Antibody mutations against ribosomal protein uS8

The target is small ribosomal subunit protein uS8 from the Parcubacteria group.

Target sequence: MYGDMLARIRNGLMRKLTRVKVPYSAADLAILEALVKYGYITQVVRKGRGVKRIIDIELKYGEDGAPAVTMIKLISKPSRRVYAGYRDIKRSRQGYGRYILSTPQGIKSDSEVRREKIGGEMLFEIW

Starting antibody Fv, with the heavy and light chains each numbered sequentially: VH: QITLKESGPTLVKPTQTLTLTCTFSGFSLSTAVVRVSWIRQPPGKALEWLASITSKDEKSYNPSLKSRLTVTKDTSKNQVVLTMTNMDPVDTATYYCARNYDRYFAYWGQGTLVTVSS VL: DIQMTQSPSSLSTSVGDRVTITCRASQDIHINLAWYQQKPGKAPKLLIYDASKLRSGVASRFSGSGSGTDFTFTISSLQPEDVATYFCQQGLSRPSTFGQGTKLEIK

A model of the two together, with the target as the first chain:
Amino acid sequence: MYGDMLARIRNGLMRKLTRVKVPYSAADLAILEALVKYGYITQVVRKGRGVKRIIDIELKYGEDGAPAVTMIKLISKPSRRVYAGYRDIKRSRQGYGRYILSTPQGIKSDSEVRREKIGGEMLFEIW
Amino acid sequence: QITLKESGPTLVKPTQTLTLTCTFSGFSLSTAVVRVSWIRQPPGKALEWLASITSKDEKSYNPSLKSRLTVTKDTSKNQVVLTMTNMDPVDTATYYCARNYDRYFAYWGQGTLVTVSS
Amino acid sequence: DIQMTQSPSSLSTSVGDRVTITCRASQDIHINLAWYQQKPGKAPKLLIYDASKLRSGVASRFSGSGSGTDFTFTISSLQPEDVATYFCQQGLSRPSTFGQGTKLEIK
């Protein structure tokens, strides 16, 4: 459940941890790789063997020690999935934030889905 | 104000072990999420990352040099120490310590030239 | 390791000219690239991070762009104090790696 992974990241940033670990999940890894791409976290590394594999997440901080992620706001819930067409997605924080979507072509940001003219499930907003 | 300064020998002989100390001020390993790195620059060549250590004692090394490198910290002295074994003339370089900004190197010491020759 | 290739290796131009330096990564690094200025006998100075973000206190004539594998560093109007070697650095994958540098001189 990506909500638990995102909470681990937020808690780690609040505690000023350098790294946090989560159980391996291909779905979570795809989201995490997008967060690396967009500059919200520094790196992810798969570690461990077999069924005890983990994803080791290196958290990102600014020069002054402030976390790179200010806030994460969940949009879709297990009980209620939220979908959007590419025309319906507003800019997050006037362009300073991102909506993260699950699409048939993988995890994408609001700007990517708009450019590629594809819709998807809105997972969360991050800034 | 963040400052870092490298200290140690400027001349070593082949096969000897180099020990360099980075002394810094303006931040503390006890109170901040911090990464300090060692980077070298052979004369006229590209910079090469060597090793990093965090305030949580998480260490990383350049794989091509890992068997020769050890990085440690002394929180009370505001120091990070690099040890490099089996020095060779090709290891002649200016050695820098730096404080990371995320995945980049924002604060640098002045560097110390280490010459390896017999 | 991710290899960083800069072009040109040296450049001689006039005060006031636009300067462009390129950096190519051997694999996709997204926006995870920095640009540094290094004057002779001095430590590098971080100018640009995350491909295009100007570090606080750095003059606005410096800029960066690109993503993926191809990146560009620009000085919009060269000043005498900009004589230095410039190099890129990828921050996505360990070991972090650097370009060989571009030596910039004034004619």
């Amino acid at each position: 459940m990506y909500g638990d992974m995102l909470a681990r990241i937020r808690n780690g940033l609040m505690r000023k941890l350098t790294r946090v670990k989560v159980p391996y999940s291909a779905a979570d890894l795809a989201i995490l790789e997008a967060l690396v791409k967009y500059g919200y976290i520094t790196q992810v590394v798969r570690k461990g063997r077999g069924v005890k594999r983990i994803i080791d997440i290196e958290l990102k901080y600014g020069e002054d020690g402030a976390p790179a992620v200010t806030m994460i706001k969940l949009i879709s819930k297990p009980s209620r999935r939220v979908y959007a067409g590419y025309r319906d997605i507003k800019r997050s924080r006037q362009g300073y934030g991102r909506y993260i979507l699950s699409t048939p072509q993988g995890i994408k940001s609001d700007s990517e889905v708009r450019r590629e003219k594809i819709g998807g499930e809105m997972l969360f907003e991050i800034w | 104000q963040i400052t870092l300064k490298e200290s140690g020998p400027t001349l070593v002989k082949p096969t000897q072990t180099l020990t360099l100390t980075c002394t810094f001020s303006g931040f503390s390993l006890s109170t901040a999420v911090v990464r300090v790195s060692w980077i070298r620059q052979p004369p006229g060549k590209a910079l090469e990352w060597l090793a990093s250590i965090t305030s949580k004692d998480e260490k990383s090394y350049n794989p091509s040099l890992k068997s020769r490198l050890t990085v440690t910290k002394d929180t009370s002295k505001n120091q990070v120490v690099l040890t490099m074994t089996n020095m060779d003339p090709v290891d002649t370089a200016t050695y820098y310590c730096a404080r990371n900004y995320d995945r980049y190197f924002a604060y640098w010491g002045q560097g110390t030239l280490v010459t390896v020759s017999s | 390791d991710i290899q960083m290739t800069q072009s040109p290796s040296s450049l001689s131009t006039s005060v006031g000219d636009r300067v462009t330096i390129t950096c190519r990564a051997s694999q996709d690094i997204h926006i995870n690239l920095a640009w540094y200025q290094q004057k002779p006998g001095k430590a590098p100075k971080l100018l640009i991070y995350d491909a295009s973000k100007l570090r606080s206190g750095v003059a606005s004539r410096f800029s960066g762009s690109g993503s993926g594998t191809d990146f560009t560093f620009t000085i919009s109007s060269l000043q005498p104090e900009d004589v230095a070697t410039y190099f890129c650095q990828q921050g996505l994958s360990r070991p972090s790696t650097f370009g060989q540098g571009t030596k910039l001189e004034i004619k």

All structures and binding effects described here are computed predictions, not measurements.

Problem: Following heavy D102L and light I31Q, how does predicted binding compare with that of the starting design, our first incumbent?

Solution: It is far worse, so the incumbent stays. Heavy D102, in CDR-H3, hydrogen bonds to target T42 and forms a salt bridge with target K60, and a leucine side chain can do neither. Light I31, in CDR-L1, only grazes target K37 and Y38. Losing the polar contacts is a plausible cause, but the candidate cannot be placed reliably and the two effects cannot be separated.

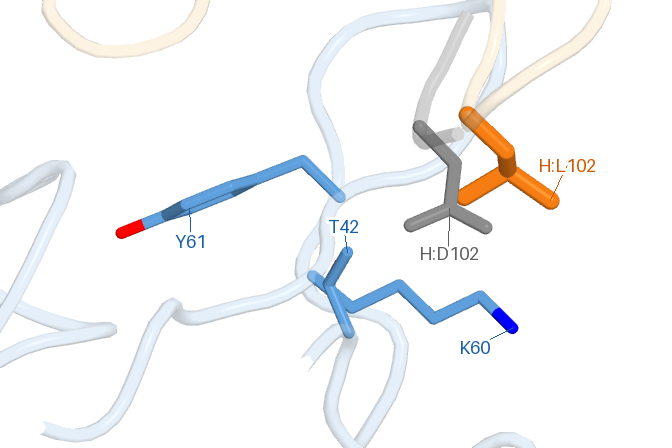
Heavy D102L, with the old side chain in gray, the new one in orange and target T42, K60 and Y61 in blue. Throughout, dashed lines are the polar contacts of just the one model drawn; some don't hold up in repeat predictions, and the text doesn't count them.

Problem: What is the predicted binding outcome of heavy A32P with heavy D102N?

Solution: An improvement, and both mutations carry forward. In CDR-H1, heavy P32 rests against target K16, where alanine has no lasting contact. Heavy N102 trades the aspartate's bonds to target T42 and K60 for a hydrogen bond to the target Y61 backbone. Nearby, heavy Y101 gains packing on target D64 and G65, while heavy R103 leaves the backbone of target I41 and T42, escapes the like charge of K60 and pairs with target E58. Either mutation, or both, may supply the gain.

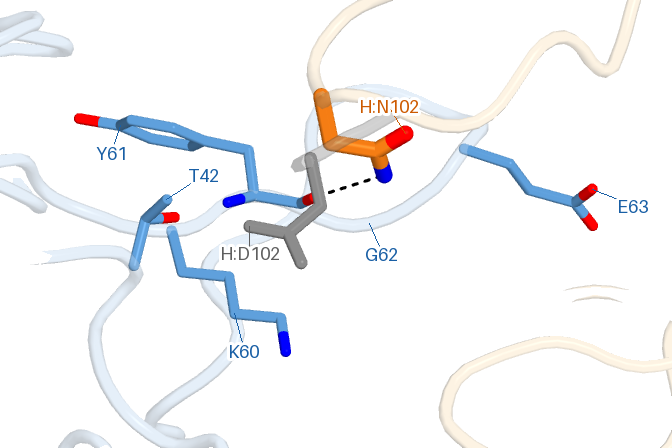
Heavy D102N beside target T42 and K60 through E63.

Problem: If we introduce heavy V33E and heavy R35W, should we expect the binder to improve?

Solution: No, expect a large decline. In the incumbent's CDR-H1, heavy V33 packs against target K16, T18 and Y61, and heavy R35 brushes target T18 and E58. The candidate has no dependable pose, but putting a charge in a packed site, or replacing a cation near target E58 with a bulky ring, could be costly.

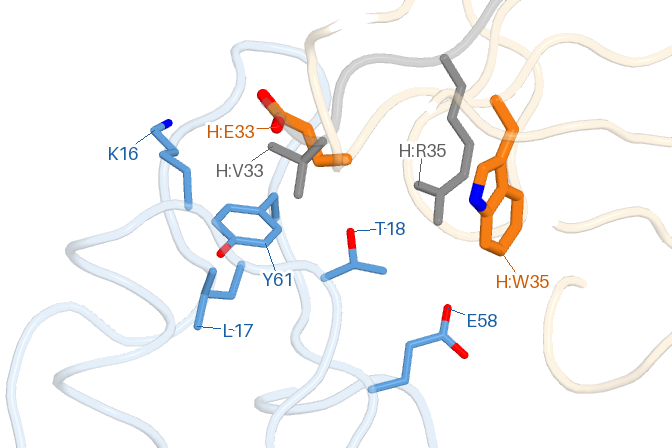
Heavy V33E and R35W with target K16, T18, E58 and Y61.

Problem: Is the heavy N102K candidate predicted to be a stronger binder than the incumbent?

Solution: No, much weaker, and this mutation alone is responsible. Heavy N102 hydrogen bonds to the target Y61 backbone, whereas the lysine candidate finds no convincing placement. Lysine is probably too long for this site, and its charge may repel target K60.

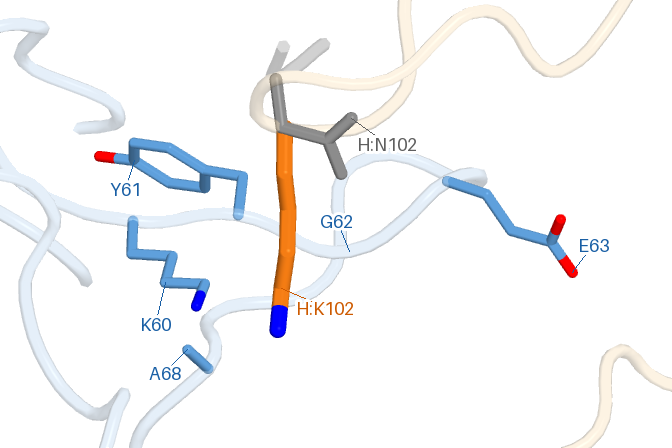
Heavy N102K, laid onto the incumbent's pose, near target K60 through E63 and A68.

Problem: True or false: heavy N102Q with light L92T would boost predicted affinity.

Solution: False; predicted affinity drops sharply. Glutamine keeps the amide that heavy N102 offers the target Y61 backbone, but holds it one carbon farther out, which may spoil the geometry. Light L92, in CDR-L3, only skims target T42 and Q43, though its replacement may also matter. The new contacts are too uncertain to read.

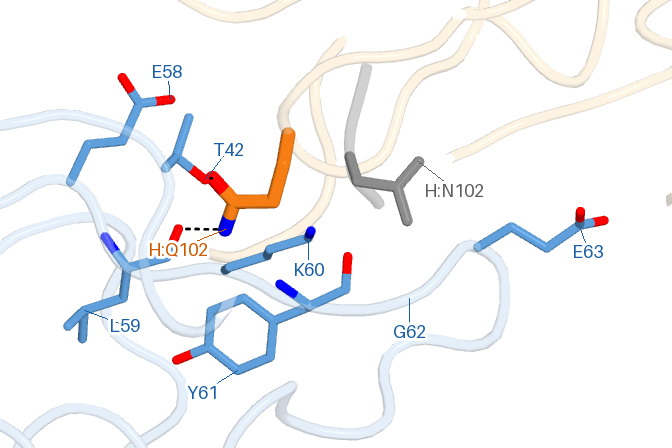
Heavy N102Q with target T42 and E58 through E63.

Problem: Might the candidate with heavy V33W and light H30I be expected to bind more poorly?

Solution: Yes, far poorer binding is expected, and no trustworthy pose emerges. Tryptophan may not fit where heavy V33 meets target K16, T18 and Y61. Isoleucine also removes the ring that light H30, in CDR-L1, lays against target K37, so either mutation could be at fault.

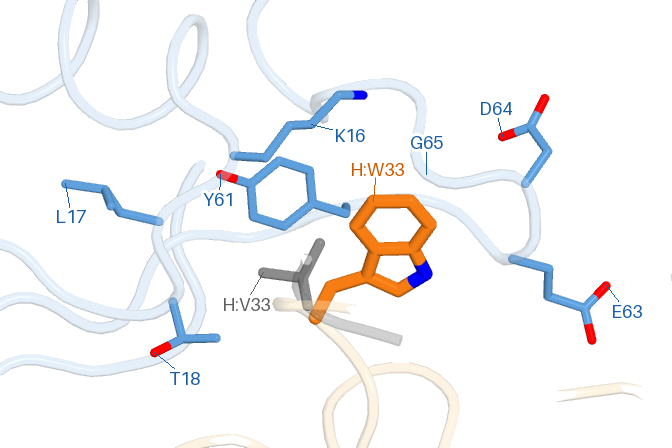
Heavy V33W among target K16 through T18, Y61 and E63 through G65.

Problem: Following heavy R99H and light H30Q, how does the binder compare with the incumbent?

Solution: It is predicted to bind far worse. Heavy R99, in CDR-H3, hydrogen bonds to the target E63 backbone, while the shorter histidine makes no lasting contact. Light Q30 only grazes target V36 and K37, and light I31 loses its packing on target G39. Heavy R103 gains a hydrogen bond to target Q43 but approaches the like charge of target R19. Both chains appear to loosen their hold.

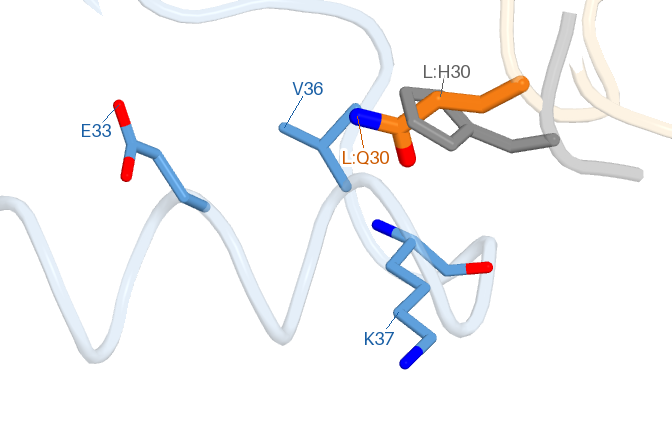
Light H30Q beside target E33, V36 and K37.

Problem: What is the predicted binding outcome of heavy N102H with light R55H?

Solution: A large reduction. The candidate replaces both the asparagine bonded to the target Y61 backbone and the CDR-L2 arginine that forms a salt bridge with target E63. Histidine is bulkier than asparagine and, unlike arginine, mostly neutral. Either difference could hurt, although there is no reliable pose to check.

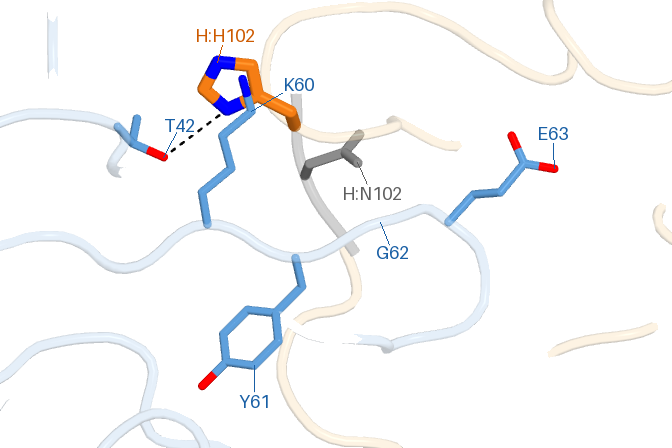
Heavy N102H near target T42 and K60 through E63.

Problem: If we introduce heavy V33W and light H30D, should we expect an improvement?

Solution: No, expect a decline. The binder shifts, and heavy W33 merely brushes target T18, giving up valine's packing. Light D30 lies against target K37 and Y38 and pairs with target R98, but sits near the like charge of target E112. Heavy N102 and R103 gain hydrogen bonds to target T42, while heavy R99 and Y101 lose contacts along target E63 through G65. The gains apparently fail to cover the losses.

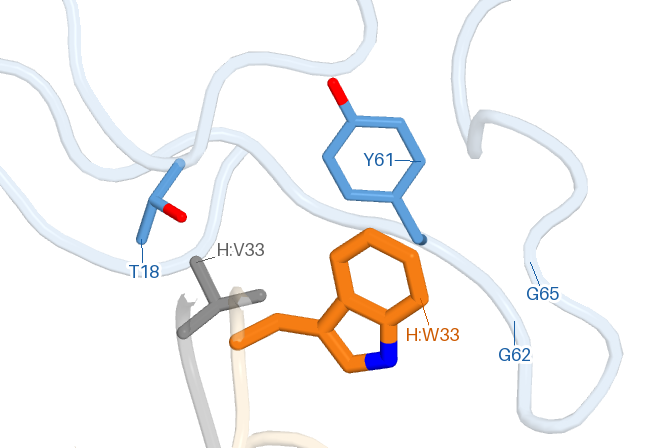
Heavy V33W with target T18, Y61, G62 and G65, the old binder laid onto the new pose.

Problem: Is the candidate with heavy R35K and heavy Y104F a stronger binder than the incumbent?

Solution: Yes, it is predicted to be stronger, and it becomes the incumbent. Heavy K35 forms a salt bridge with target E58, which the arginine hardly reaches. Heavy position 104, in CDR-H3, has no persistent target contact with either ring. The better placed charge is the visible explanation, but an indirect contribution from phenylalanine remains possible.

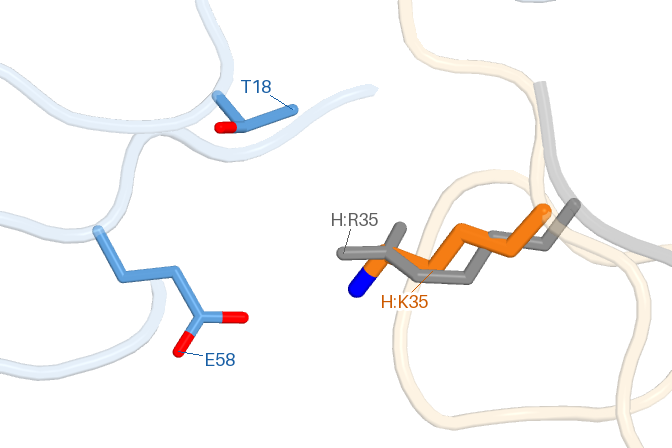
Heavy R35K beside target T18 and E58.

Problem: True or false: heavy Y101S with heavy F104H would boost predicted affinity.

Solution: False; predicted affinity falls steeply. Heavy Y101 lies along the target loop at E63, D64 and G65, while the small serine only skims target Y61, G62 and E63. Lost packing is a likely cause. Heavy H104 still makes no lasting target contact, but could disturb the antibody's own loop.

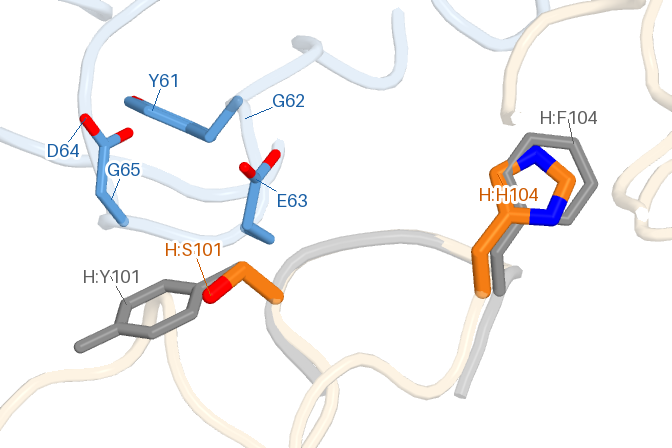
Heavy Y101S and F104H with target Y61 through G65.

Problem: Might the heavy Y101L candidate be expected to bind more poorly?

Solution: No; it is expected to bind better, and it takes over as incumbent. Leucine packs against target G62 and E63, where tyrosine covers E63 through G65. Heavy N102 now meets target K60, and both light Y49 and the backbone of light S56 hydrogen bond to target E63. Leucine seems large enough to pack, yet compact enough to let this target loop settle against the light chain.

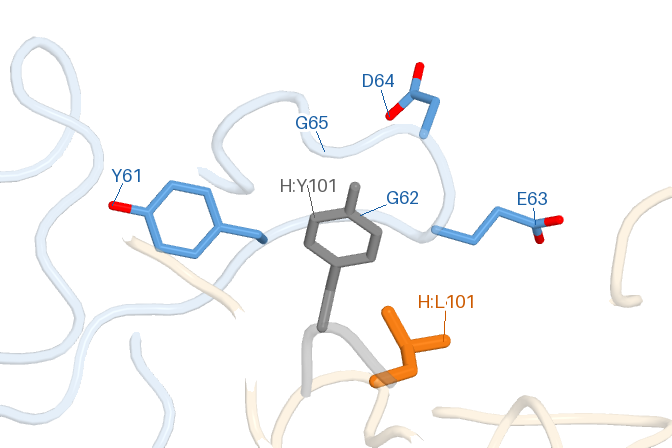
Heavy Y101L alongside target Y61 through G65.

Problem: Following heavy V33Y and light R55Y, how does the binder compare with the incumbent?

Solution: It is predicted to bind comparably, so neither mutation is kept. Heavy Y33 retains packing on target K16 and Y61, reaches G65 and adds a backbone hydrogen bond with K16. Light Y55 rests on target E63, which the arginine by now only grazes. Salt bridges also join heavy E58 to target R19 and light R94 to target E58. The contacts do not explain why no gain follows.

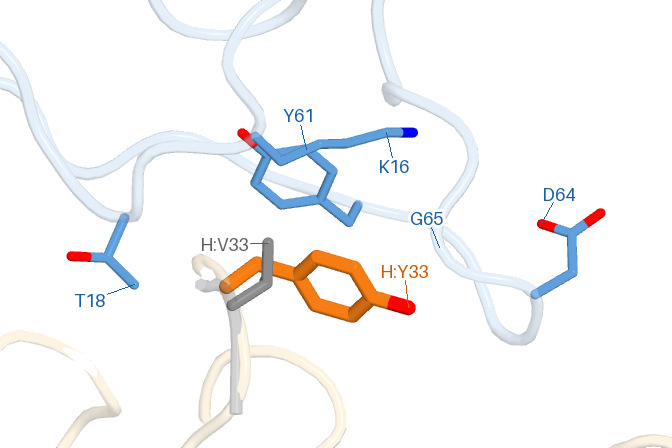
Heavy V33Y with target K16, T18, Y61, D64 and G65.

Problem: What is the predicted binding outcome of heavy V33P?

Solution: No meaningful shift, and the incumbent stays. Proline packs against target K16 and Y61 just as valine does, which suggests that these small nonpolar side chains do the same job here.

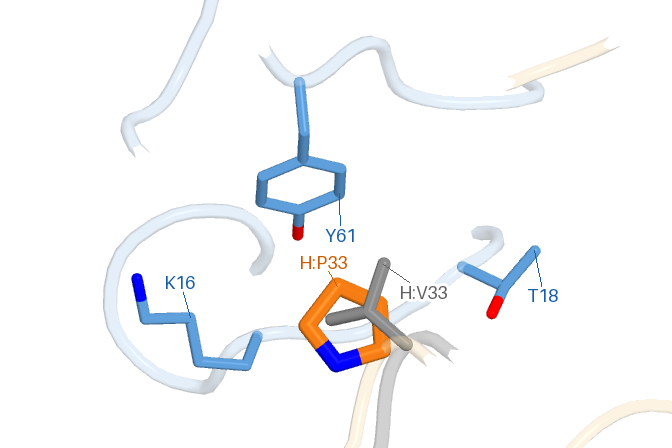
Heavy V33P beside target K16, T18 and Y61.

Problem: If we introduce heavy P32W and heavy N102Q, should we expect the binder to improve?

Solution: No, expect a steep decline. In the incumbent, heavy P32 meets target K16, and heavy N102 touches target K60 and bonds to the Y61 backbone. The candidate enlarges both side chains and cannot be placed with confidence. Glutamine at heavy 102 again accompanies a large loss, which casts suspicion on it without clearing the tryptophan.

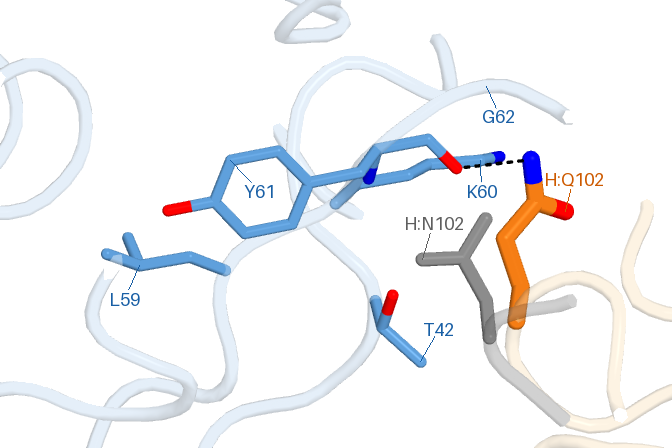
Heavy N102Q near target T42 and L59 through G62.

Problem: Is the candidate with heavy V33I and heavy T54Y a stronger binder than the incumbent?

Solution: Yes, stronger binding is predicted, and both mutations are kept. Heavy I33 preserves the packing on target K16 and Y61. In CDR-H2, heavy Y54 reaches target T18, where threonine has no lasting contact, and heavy E58 gains a hydrogen bond to target T18 and a salt bridge with target R19. The wider contact plausibly helps, though neither mutation is tested alone.

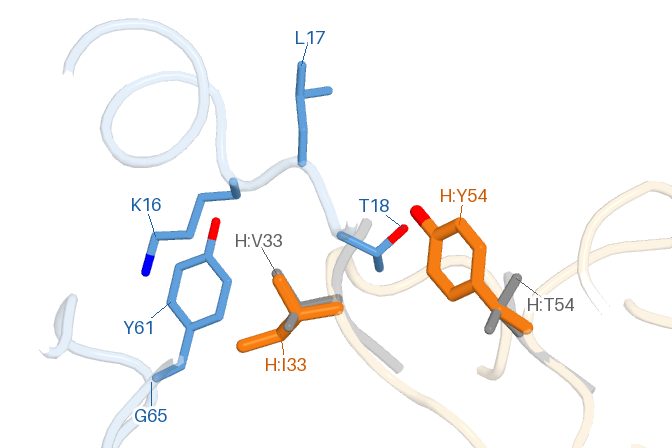
Heavy V33I and T54Y with target K16 through T18, Y61 and G65.

This candidate is the best overall, with a confidently modelled interface and far better predicted binding than the start. It carries heavy A32P, V33I, R35K, T54Y, Y101L, D102N and Y104F, and its light chain is unchanged.

Final sequence: VH: QITLKESGPTLVKPTQTLTLTCTFSGFSLSTPIVKVSWIRQPPGKALEWLASIYSKDEKSYNPSLKSRLTVTKDTSKNQVVLTMTNMDPVDTATYYCARNLNRFFAYWGQGTLVTVSS VL: DIQMTQSPSSLSTSVGDRVTITCRASQDIHINLAWYQQKPGKAPKLLIYDASKLRSGVASRFSGSGSGTDFTFTISSLQPEDVATYFCQQGLSRPSTFGQGTKLEIK

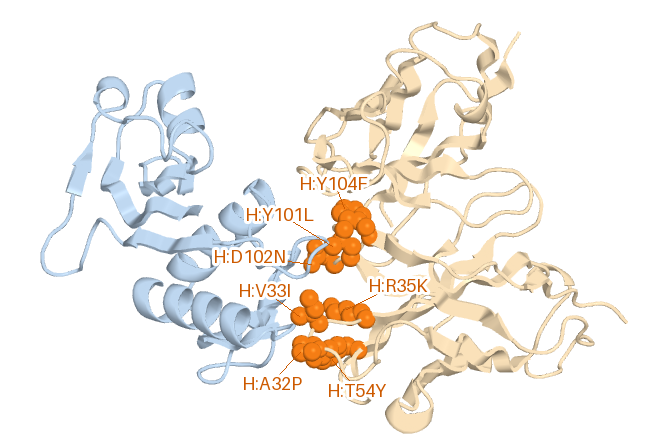
The whole final complex, with the target pale blue, the binder pale orange and side chains that differ from the start as orange spheres.

Along the target loop from K60 to E63, the predictions favor a medium-sized hydrophobic leucine at heavy 101 and a short, polar asparagine at heavy 102. Light D50 supplies a negative charge for target K60, and light Y49 and S56 offer hydrogen bonds to target E63. Target E58 suits positive partners, here heavy K35 and R103.

Around target K16, T18 and Y61, the favored combination is proline at heavy 32, a nonpolar residue such as isoleucine at heavy 33 and an aromatic ring at heavy 54, with acidic heavy E58 facing target R19. Heavy 33 has some latitude, accepting valine, proline and, in a paired mutation, tyrosine.

The predictions argue most directly against lysine at heavy 102. On the less certain evidence of paired mutations, they also disfavor leucine, glutamine or histidine there, tryptophan at heavy 32, 33 or 35, glutamate at heavy 33, serine at heavy 101, and giving up heavy R99 or light H30.